This binder was designed against FlgN, here from a member of the Planctomycetota; the sequence may cover only one domain of the protein. FlgN proteins are known as chaperones in the assembly of the bacterial flagellum.

The target sequence: MSTQIDDALIELTCQLRNQYQELNEIVDQMLQESHFTVDQLSERIKGIKELESRLAPLRDDFRASNSVAPSVIRDPTDETIELVKNLLPKLAQLEKSTVEAANRLFPKIQESVRAVQMQRAYGSRSSSR

The starting binder, a minibinder of 63 residues: MDSAERSDERLDEAEEKYDKFKRILKKLSDLSEEEIEQITAGGAATFINALRAFFTDRLEQLL

Structure prediction before any mutation:
Amino acid sequence: MSTQIDDALIELTCQLRNQYQELNEIVDQMLQESHFTVDQLSERIKGIKELESRLAPLRDDFRASNSVAPSVIRDPTDETIELVKNLLPKLAQLEKSTVEAANRLFPKIQESVRAVQMQRAYGSRSSSR
Amino acid sequence: MDSAERSDERLDEAEEKYDKFKRILKKLSDLSEEEIEQITAGGAATFINALRAFFTDRLEQLL
Repeated sequence: MSTQIDDALIELTCQLRNQYQELNEIVDQMLQESHFTVDQLSERIKGIKELESRLAPLRDDFRASNSVAPSVIRDPTDETIELVKNLLPKLAQLEKSTVEAANRLFPKIQESVRAVQMQRAYGSRSSSR
Repeated sequence: MDSAERSDERLDEAEEKYDKFKRILKKLSDLSEEEIEQITAGGAATFINALRAFFTDRLEQLL
């Protein structure tokens, strides 16, 4: 057991890497199926933000007390960097396929969106809440 | 306001707009989840674009 390095720092660093691994796997599935939900991605992003919030003070304390990151911190951080690098082109592809799908239905989508917008302009006050 | 906080704000705004539009559609119609996903695909693409900016910032912070 490491007595010089906060166990929480090590554990949360590994948990963050695991969250990015799971996100990569989810995006891979979305690309393969040509289907995704914003809720699935948003839930993962919320988890990542929560881990980052917990990690920030621990990383600050570590830097104040130490000059060099040991391998138990550095290795999962390097893996996270690679996972984010791999994620970006996948998200670019997911965006492209989503735009292409929206464009195939564009005239139909525009009619539906316009009808909703017109209904909001006329009757938004009458139906409240 | 600095640019690093703007990518987080953009992502939050894109998600909020998508959720609002989805909620409005559910109130106005008996559309299935599949139909709602098709109608909201443009907002989903905007969310993905904001997510790319969000992770680009995260990568810069990690390096």

The site lies mostly on the target's helices. Its greasy part includes Leu23, Ile45, Ile81, Val84, Leu87 and Leu91, with Phe36 on a nearby loop. Charged residues sit among these, notably Lys49, Glu52 and Glu95. The starting binder met this surface mainly with its second helix, while its first helix added a few contacts, including a salt bridge from Asp12 to the target's Lys49.

Every structure here is a computed model, and every verdict on binding is a prediction drawn from that model, not a measurement.

### Positions 21, 37, 48 and 54

This variant put glutamate in place of Phe21, proline in place of Glu37, asparagine in place of Ile48 and leucine in place of Phe54. In the starting design, which was the first reference, Phe21 had no steady contact with the target and Glu37 only grazed His35. Ile48 packed against the target's Phe36, Leu91, Leu94 and Glu95, and Phe54 against Ile45 and Lys49.

As a result of these four mutations, affinity toward the target was predicted to be lost, by a large margin, and the reference stayed as it was. The model found no reliable arrangement, so there were no new contacts to read. Polar Asn48 probably suited that largely greasy patch poorly, but the mutations came together and the blame cannot be divided.

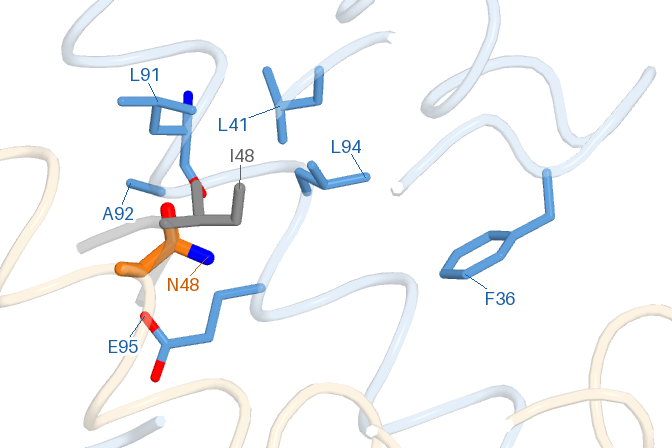
Asparagine in place of Ile48, near the target's Phe36, Leu91, Leu94 and Glu95, with the old side chain in gray, the new one in orange and the target's residues in blue. These views use one predicted model apiece and draw its polar contacts as dashes; a bond that most other predictions lack is treated as absent in the text.

### Leucine at position 54

Here leucine in place of Phe54 was tried alone. The phenylalanine, on the second helix, packed against the target's Ile45 and Lys49.

This single mutation was expected to weaken binding greatly, and the reference was kept. Leu54 only brushed Ile45 and no longer met Lys49. Nearby, the binder's Ala45 lost its contact with Thr98, and Phe55 its contact with Ile48 of the target. Leucine is smaller and has no aromatic ring, so it probably filled the space less well.

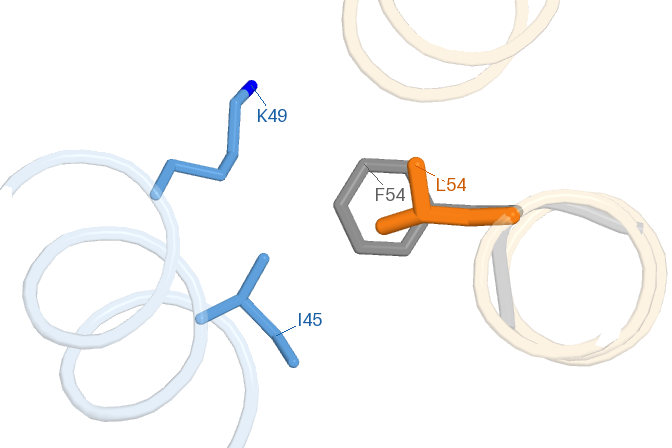
Leucine in place of Phe54, beside the target's Ile45 and Lys49.

### Leucine at position 39

This variant carried leucine in place of Ile39, a second-helix residue that barely reached the target's Ile109.

Tagged with this one mutation, the binder was now predicted to bind the target more readily, and it became the new reference. Leu39 packed properly against Ile109. The two side chains are equal in size but branch differently, and leucine's shape probably met Ile109 better.

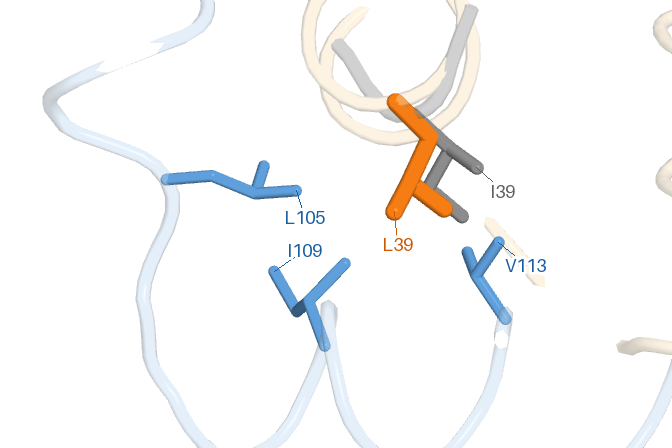
Leucine in place of Ile39, with the target's Leu105, Ile109 and Val113.

### Positions 15, 25, 45 and 62

Four mutations came together: isoleucine in place of Glu15, tyrosine in place of Leu25, phenylalanine in place of Ala45 and glutamate in place of Leu62. Glu15 had hydrogen-bonded to the target's Ser42, Leu25 had no steady contact, Ala45 packed on Thr98 and Leu62 on Ile81.

The set, applied to this binder, yielded what was predicted to be a much looser binder of the target, and the reference did not change. Ile15 only skimmed Ser42, and Tyr25 still found no partner. Phe45 packed on Glu95 and Val99, and the binder's Lys22 gained a salt bridge with the target's Asp39, yet neither rescued the design. Glu62 hardly met Ile81, plausibly because a charged side chain is a poor match for a greasy one.

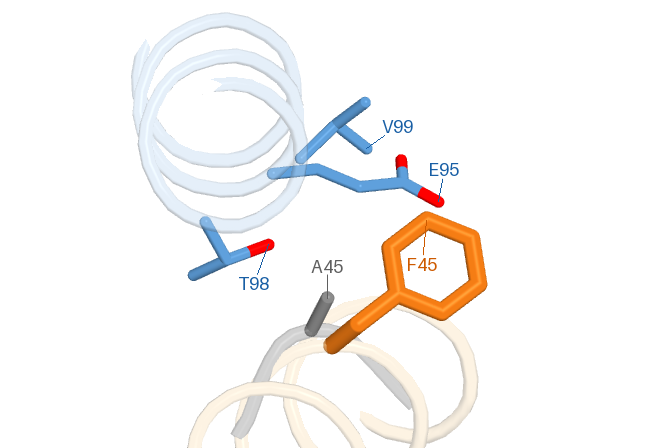
Phenylalanine in place of Ala45, near the target's Glu95, Thr98 and Val99.

### Positions 48, 52, 54 and 59

This variant placed phenylalanine at Ile48, histidine at Arg52, tyrosine at Phe54 and glycine at Leu59. Ile48 packed on the target's Leu91, Leu94 and Glu95. Arg52 packed on Leu91 and Ala92 and formed a salt bridge with Glu95. Phe54 covered Ile45 and Lys49, and Leu59 covered Ile81, Val84 and Lys85.

As a result of these changes, predicted affinity toward the target was lost, again by a wide margin, and the reference stood. The modelled pose was too uncertain to interpret. Glycine has no side chain to cover what Leu59 had covered, which may be part of the reason, though no mutation was isolated.

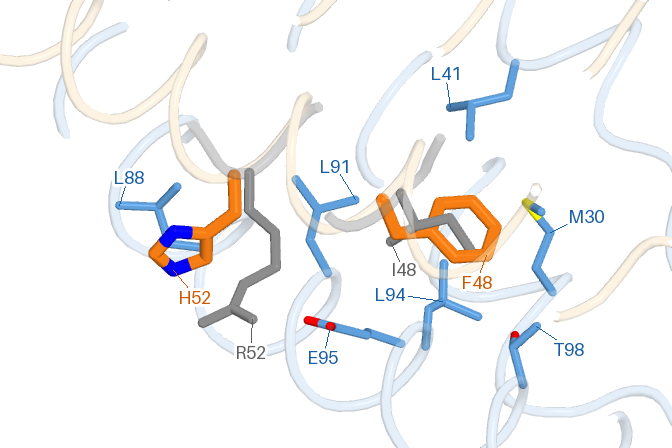
Phenylalanine in place of Ile48 and histidine in place of Arg52, with the target's Leu91, Leu94 and Glu95 among the residues drawn.

### Positions 24, 34, 38 and 47

Next came glutamate in place of Ile24, aspartate in place of Glu34, phenylalanine in place of Gln38 and tyrosine in place of Phe47. Ile24 had packed on the target's Arg120, and Glu34 had touched nothing steadily. Gln38 packed on Leu105, and Phe47 on Val38 and Leu41.

Together these mutations were expected to improve binding, and all four were carried into the new reference. Glu24 and Asp34 made no steady contact, while Phe38 stayed on Leu105. Tyr47 kept its predecessor's partners, added Ser42 and hydrogen-bonded through its side chain to that residue's backbone. Elsewhere, Glu37 lost a hydrogen bond to His35 and Ala41 its packing on Ala102. Tyrosine's mix of ring and hydroxyl may have helped, but the four were not separated.

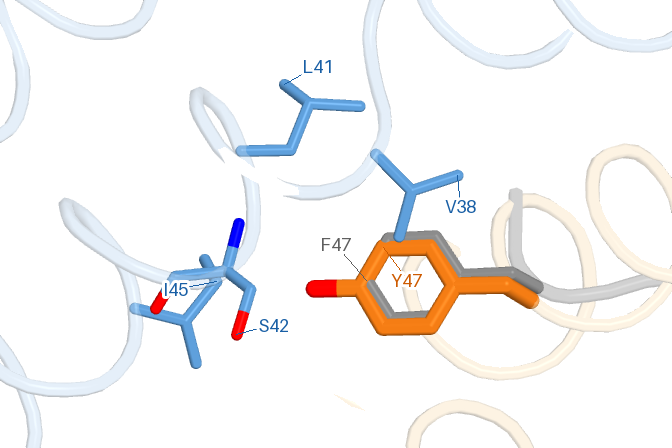
Tyrosine in place of Phe47, near the target's Val38, Leu41 and Ser42.

### Positions 20, 44 and 48

This variant combined arginine in place of Lys20, leucine in place of Ala44 and phenylalanine in place of Ile48. Lys20 made no steady contact. Ala44 packed on the target's Phe36, and Ile48 on Phe36, Leu91, Leu94 and Glu95.

Tagged with these three mutations, the binder was predicted to bind the target more readily, and it became the reference. Arg20 still touched nothing steadily. Leu44 kept Phe36 and added Thr98; Phe48 gave up Leu91 but gained Met30. Tyr47 lost its hydrogen bond to Ser42. The two larger side chains probably covered more of the greasy surface around Phe36. Phe48 had also appeared in an earlier losing set, so its companions evidently matter.

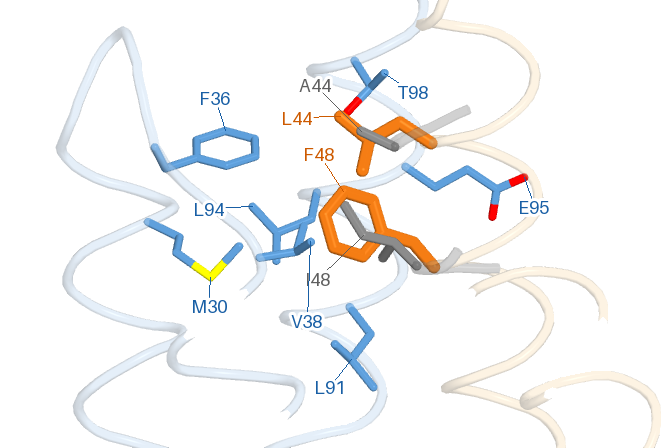
Phenylalanine in place of Ile48 and leucine in place of Ala44, with the target's Met30, Phe36, Glu95 and Thr98 among the residues drawn.

### Positions 38, 51 and 52

Here tyrosine replaced Phe38, isoleucine replaced Leu51 and tyrosine replaced Arg52. Phe38 now packed on the target's Ala102, Leu105, Phe106 and Ile109, Leu51 on Leu41, Ile45 and Leu91, and Arg52 on Leu91 and Ala92.

The trio, applied to this binder, yielded a predicted binder of the target equivalent to the reference, which was retained. Tyr38 and Ile51 kept every contact of the residues they replaced, and Tyr52 added Leu88. Phe48 gained Val38 and Leu41, while Phe54 lost Ile45 and Phe55 lost Leu91. These small gains and losses may simply have balanced out.

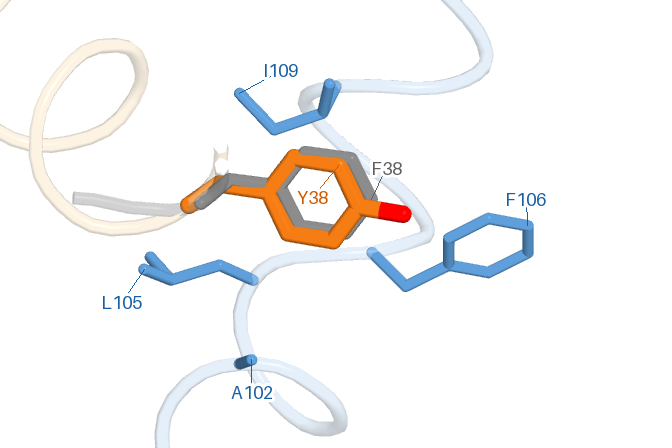
Tyrosine in place of Phe38, with the target's Ala102, Leu105, Phe106 and Ile109.

### Positions 44, 48, 59 and 62

This variant brought in isoleucine in place of Leu44, Phe48 and Leu59, plus tyrosine in place of Leu62. Leu44 packed on the target's Phe36 and Thr98, Phe48 on Met30, Phe36, Leu94 and Glu95, Leu59 on Ile81, Val84 and Lys85, and Leu62 on Ile81.

As a result of the four mutations, affinity toward the target was predicted to be lost, plainly though not drastically, and the reference held. Tyr62 made many new contacts, packing on Leu16, Tyr20, Thr80 and Ile81 and hydrogen-bonding to Tyr20 and Glu52. Ile44 kept its partners, but Ile59 lost Ile81 and Ile48 lost Met30. Giving up the bulky ring at position 48 may have cost more than Tyr62 supplied.

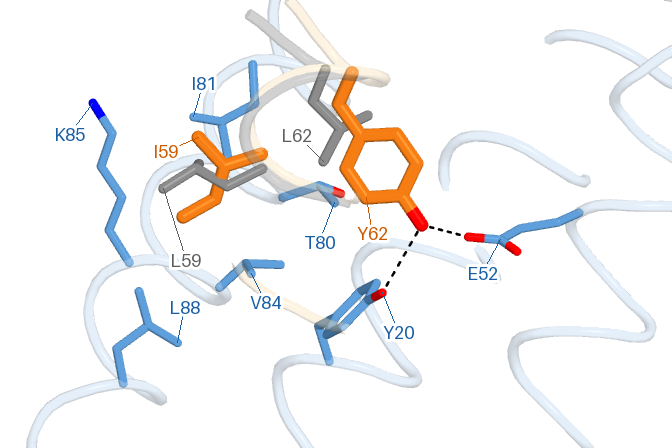
Tyrosine in place of Leu62 and isoleucine in place of Leu59, with the target's Tyr20, Glu52, Ile81 and Val84 among the residues drawn.

### Positions 15, 51 and 63

Leucine replaced Glu15, alanine replaced Leu51 and glutamine replaced Leu63. Glu15 hydrogen-bonded to the target's Ser42, Leu51 packed on Leu41, Ile45 and Leu91, and Leu63 packed on Ile81.

The combination was expected to improve binding and was adopted as the reference. Leu15 packed on Ser42, Gln63 stayed on Ile81, and the much smaller Ala51 only grazed Leu91. Phe48 gained Val38 and Leu41, which may have made up for what position 51 surrendered. The contacts do not show which mutation mattered most.

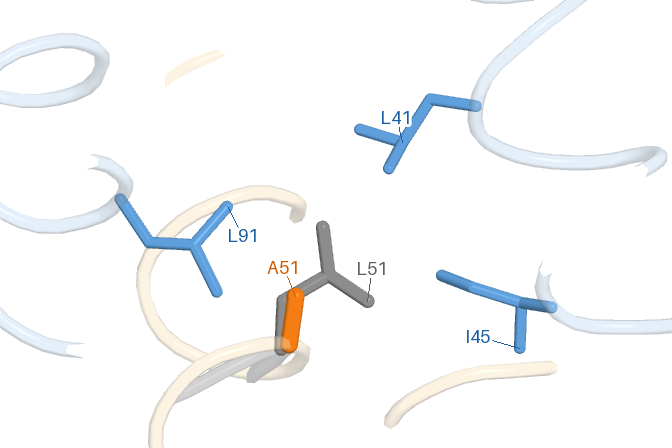
Alanine in place of Leu51, near the target's Leu41, Ile45 and Leu91.

### Arginine at position 49

A single mutation put arginine in place of Asn49, which barely touched the target's Glu95.

Tagged with this mutation, the binder was predicted to bind the target as before, and the reference was not replaced. Arg49 packed on Glu95 and formed a salt bridge with it, but Arg52 lost its own salt bridge to the same residue while gaining Leu88. One attraction probably just stood in for another.

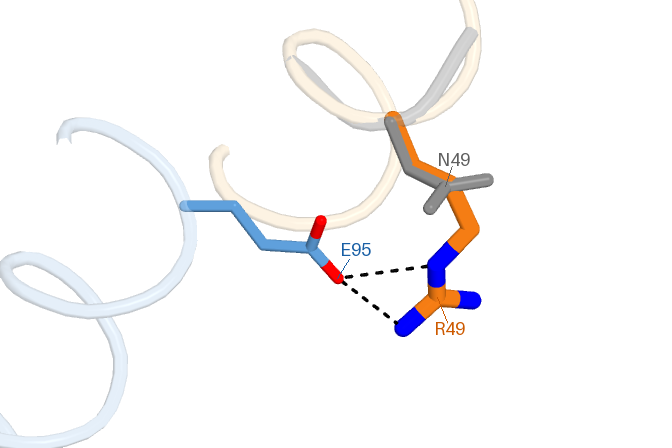
Arginine in place of Asn49, beside the target's Glu95.

### Positions 18, 35 and 63

This variant had aspartate in place of both Tyr18 and Glu35, and histidine in place of Gln63. Tyr18 packed on the target's Val38, Glu35 on Ile109 and Gln63 on Ile81.

The three mutations, applied to this binder, yielded a predicted binder of the target far looser than the reference, which stayed in place. Asp18 and Asp35 scarcely reached their old partners, and His63 found none. Aspartate is short and charged, so it probably made a poor substitute for tyrosine against Val38, though the share of each mutation is unknown.

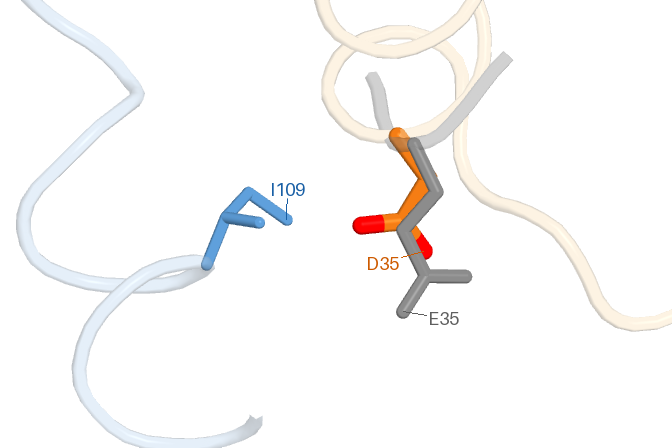
Aspartate in place of Glu35, beside the target's Ile109.

### Positions 11, 38, 49 and 62

Isoleucine replaced Leu11, leucine replaced Phe38, phenylalanine replaced Asn49 and methionine replaced Leu62. Leu11 packed on the target's Ile45, Phe38 on Ala102, Leu105, Phe106 and Ile109, and Leu62 on Ile81, while Asn49 just met Glu95.

As a result of this set, predicted affinity toward the target was neither gained nor lost, and the reference remained. Ile11 held Ile45, and Leu38 lost only Leu105. Phe49 packed on Glu95, and Met62 added Thr80 and Val84. Positions 11, 38 and 62 all stayed hydrophobic, which probably kept the change small.

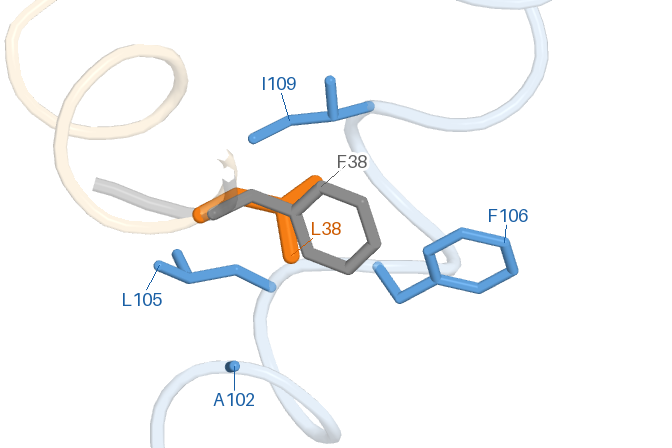
Leucine in place of Phe38, with the target's Ala102, Leu105, Phe106 and Ile109.

### Positions 41, 49 and 59

Serine took the place of Ala41, tyrosine that of Asn49 and aspartate that of Leu59. Ala41 grazed the target's Thr98 and Ala102, and Asn49 grazed Glu95. Leu59 packed firmly on Ile81, Val84 and Lys85.

These mutations were expected to weaken binding severely, so the reference was kept. No trustworthy pose emerged. A charged aspartate facing Ile81 and Val84 is a plausible cause, even with Lys85 close by, but it was not tested alone.

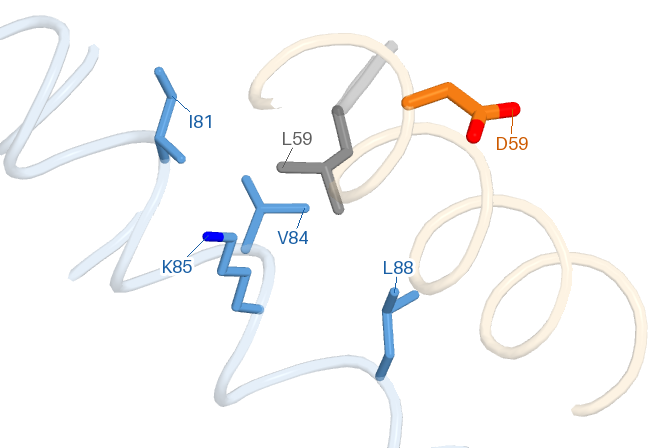
Aspartate in place of Leu59, laid onto the earlier design's pose, near the target's Ile81, Val84, Lys85 and Leu88.

### Asparagine at position 17

Asparagine in place of Lys17 was tried alone, at a first-helix position with no steady contact to the target.

Tagged with this mutation, the binder was predicted to bind the target as before, and the reference did not change. Asn17 made no steady contact either, which probably explains the flat result.

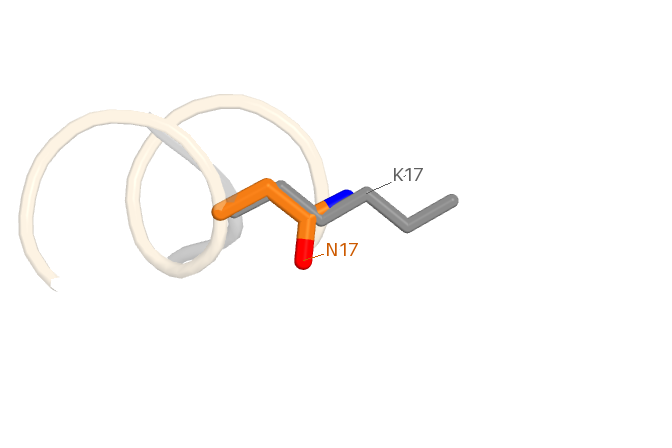
Asparagine in place of Lys17, with no target residue close enough to be drawn.

### Positions 12, 38, 51 and 59

This variant carried glutamate in place of Asp12, glutamine in place of Phe38 and Leu59, and asparagine in place of Ala51. Asp12 had a salt bridge with the target's Lys49. Phe38 packed on Ala102, Leu105, Phe106 and Ile109, Ala51 grazed Leu91, and Leu59 packed on Ile81, Val84 and Lys85.

The four, applied to this binder, yielded a far looser binder of the target by prediction, and the reference stood. The whole pose shifted. Glu12 paired with Lys46 instead, Gln38 packed only on Ala101, and Asn51 touched nothing steadily. Gln59 hydrogen-bonded to Glu52 and packed on Thr80 and Ile81. Asp34, Glu35 and Glu37 lost their contacts with Leu105 and Ile109. Polar glutamines probably served these greasy surfaces poorly.

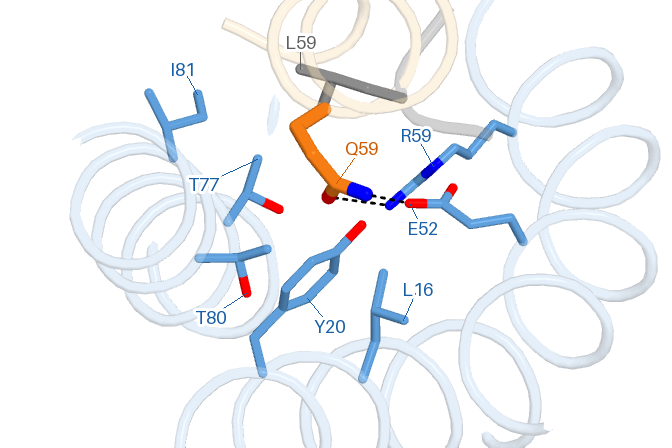
Glutamine in place of Leu59, with the old binder laid onto the new pose, near the target's Tyr20, Glu52, Thr80 and Ile81.

### Aspartate at position 51

Aspartate alone replaced Ala51, which lightly touched the target's Leu91.

As a result of this one mutation, affinity toward the target was predicted to be lost by a large margin, and the reference was retained. The model gave no dependable pose. A negative charge probably sits badly near Leu91, where uncharged alanine had been accepted.

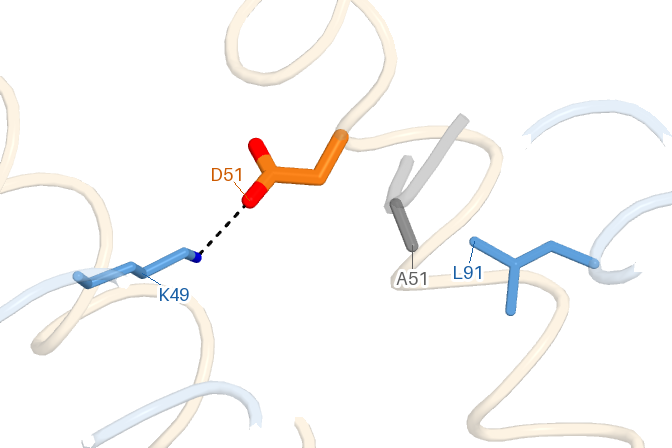
Aspartate in place of Ala51, near the target's Lys49 and Leu91.

### Positions 8, 44, 47 and 48

Asparagine replaced Asp8, isoleucine replaced Leu44, glutamate replaced Tyr47 and leucine replaced Phe48. Asp8 brushed the target's Lys49, Leu44 packed on Phe36 and Thr98, and Tyr47 on Val38 and Leu41. Phe48 packed on Met30, Phe36, Val38, Leu41, Leu94 and Glu95.

The set was expected to weaken binding greatly, and the reference was left unchanged. Asn8 lost Lys49, and Ile44 exchanged Phe36 for Val38. Glu47 only skimmed Val38 and Ser42, and Leu48 kept just Leu41, Leu94 and Glu95. On the first helix, Asp12 lost its salt bridge and Leu15 its contact with Ser42. A charge at position 47, facing Val38 and Leu41, is one likely contributor.

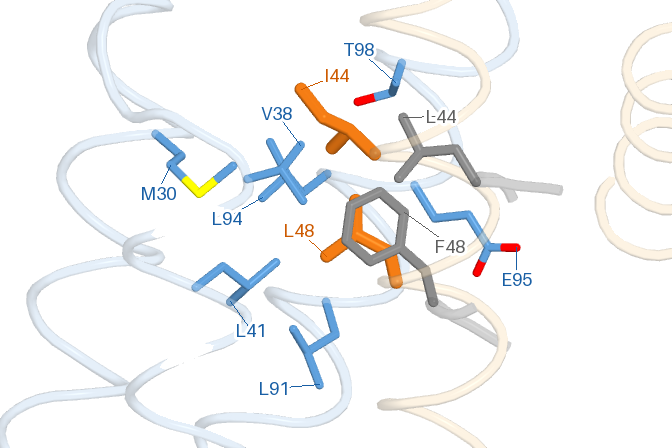
Leucine in place of Phe48 and isoleucine in place of Leu44, with the target's Met30, Phe36-side neighbor Val38, Leu94 and Thr98 among the residues drawn.

### The final design

The best design overall was the variant that introduced Leu15, Ala51 and Gln63 on top of the earlier accepted mutations. It was predicted to bind far better than the starting binder.

The final sequence: MDSAERSDERLDEALEKYDRFKRELKKLSDLSEDEIEFLTAGGLATYFNAARAFFTDRLEQLQ

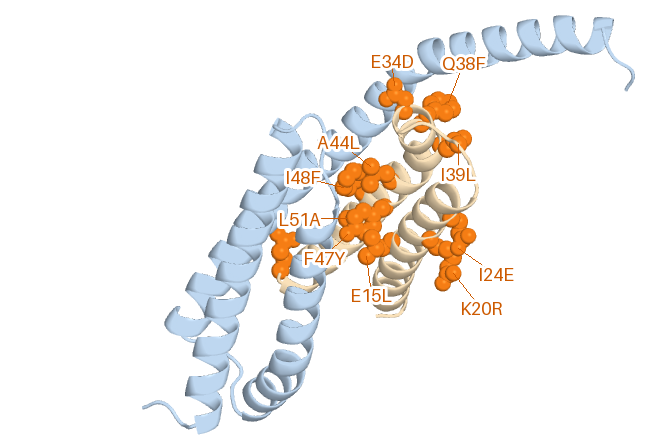
The whole final complex, with the target in pale blue, the binder in pale orange and the side chains that differ from the start as orange spheres.

### What this target wants from a binder

The predictions favor a second helix that presents large hydrophobic side chains to the target. Phe54, against Ile45 and Lys49, has the clearest support, since leucine alone there brought a large predicted loss. Leu39 was also tested alone, and favored. Phe48 and Leu44 entered together in a favored set, and smaller or reshaped replacements appeared only in losing ones. Leu59 looks important too: glycine, isoleucine, aspartate and glutamine all came in losing sets, though never alone.

Position 38 seems to want a hydrophobic residue, with phenylalanine, tyrosine and leucine all compatible with good predictions. Tyrosine at 47 suits Val38 and Leu41. Position 51 accepts small, uncharged alanine but not aspartate. At the charged spots, the final model pairs Asp12 with Lys49, Arg52 with Glu95 and Arg58 with Glu52, though none of these was tested alone. Positions 17 and 49 looked tolerant when changed singly.

Above all, the predictions advise against placing charge on the greasy surface, and against trusting added contacts by themselves: Phe45 and Tyr62 both gained partners in variants that were predicted to bind worse.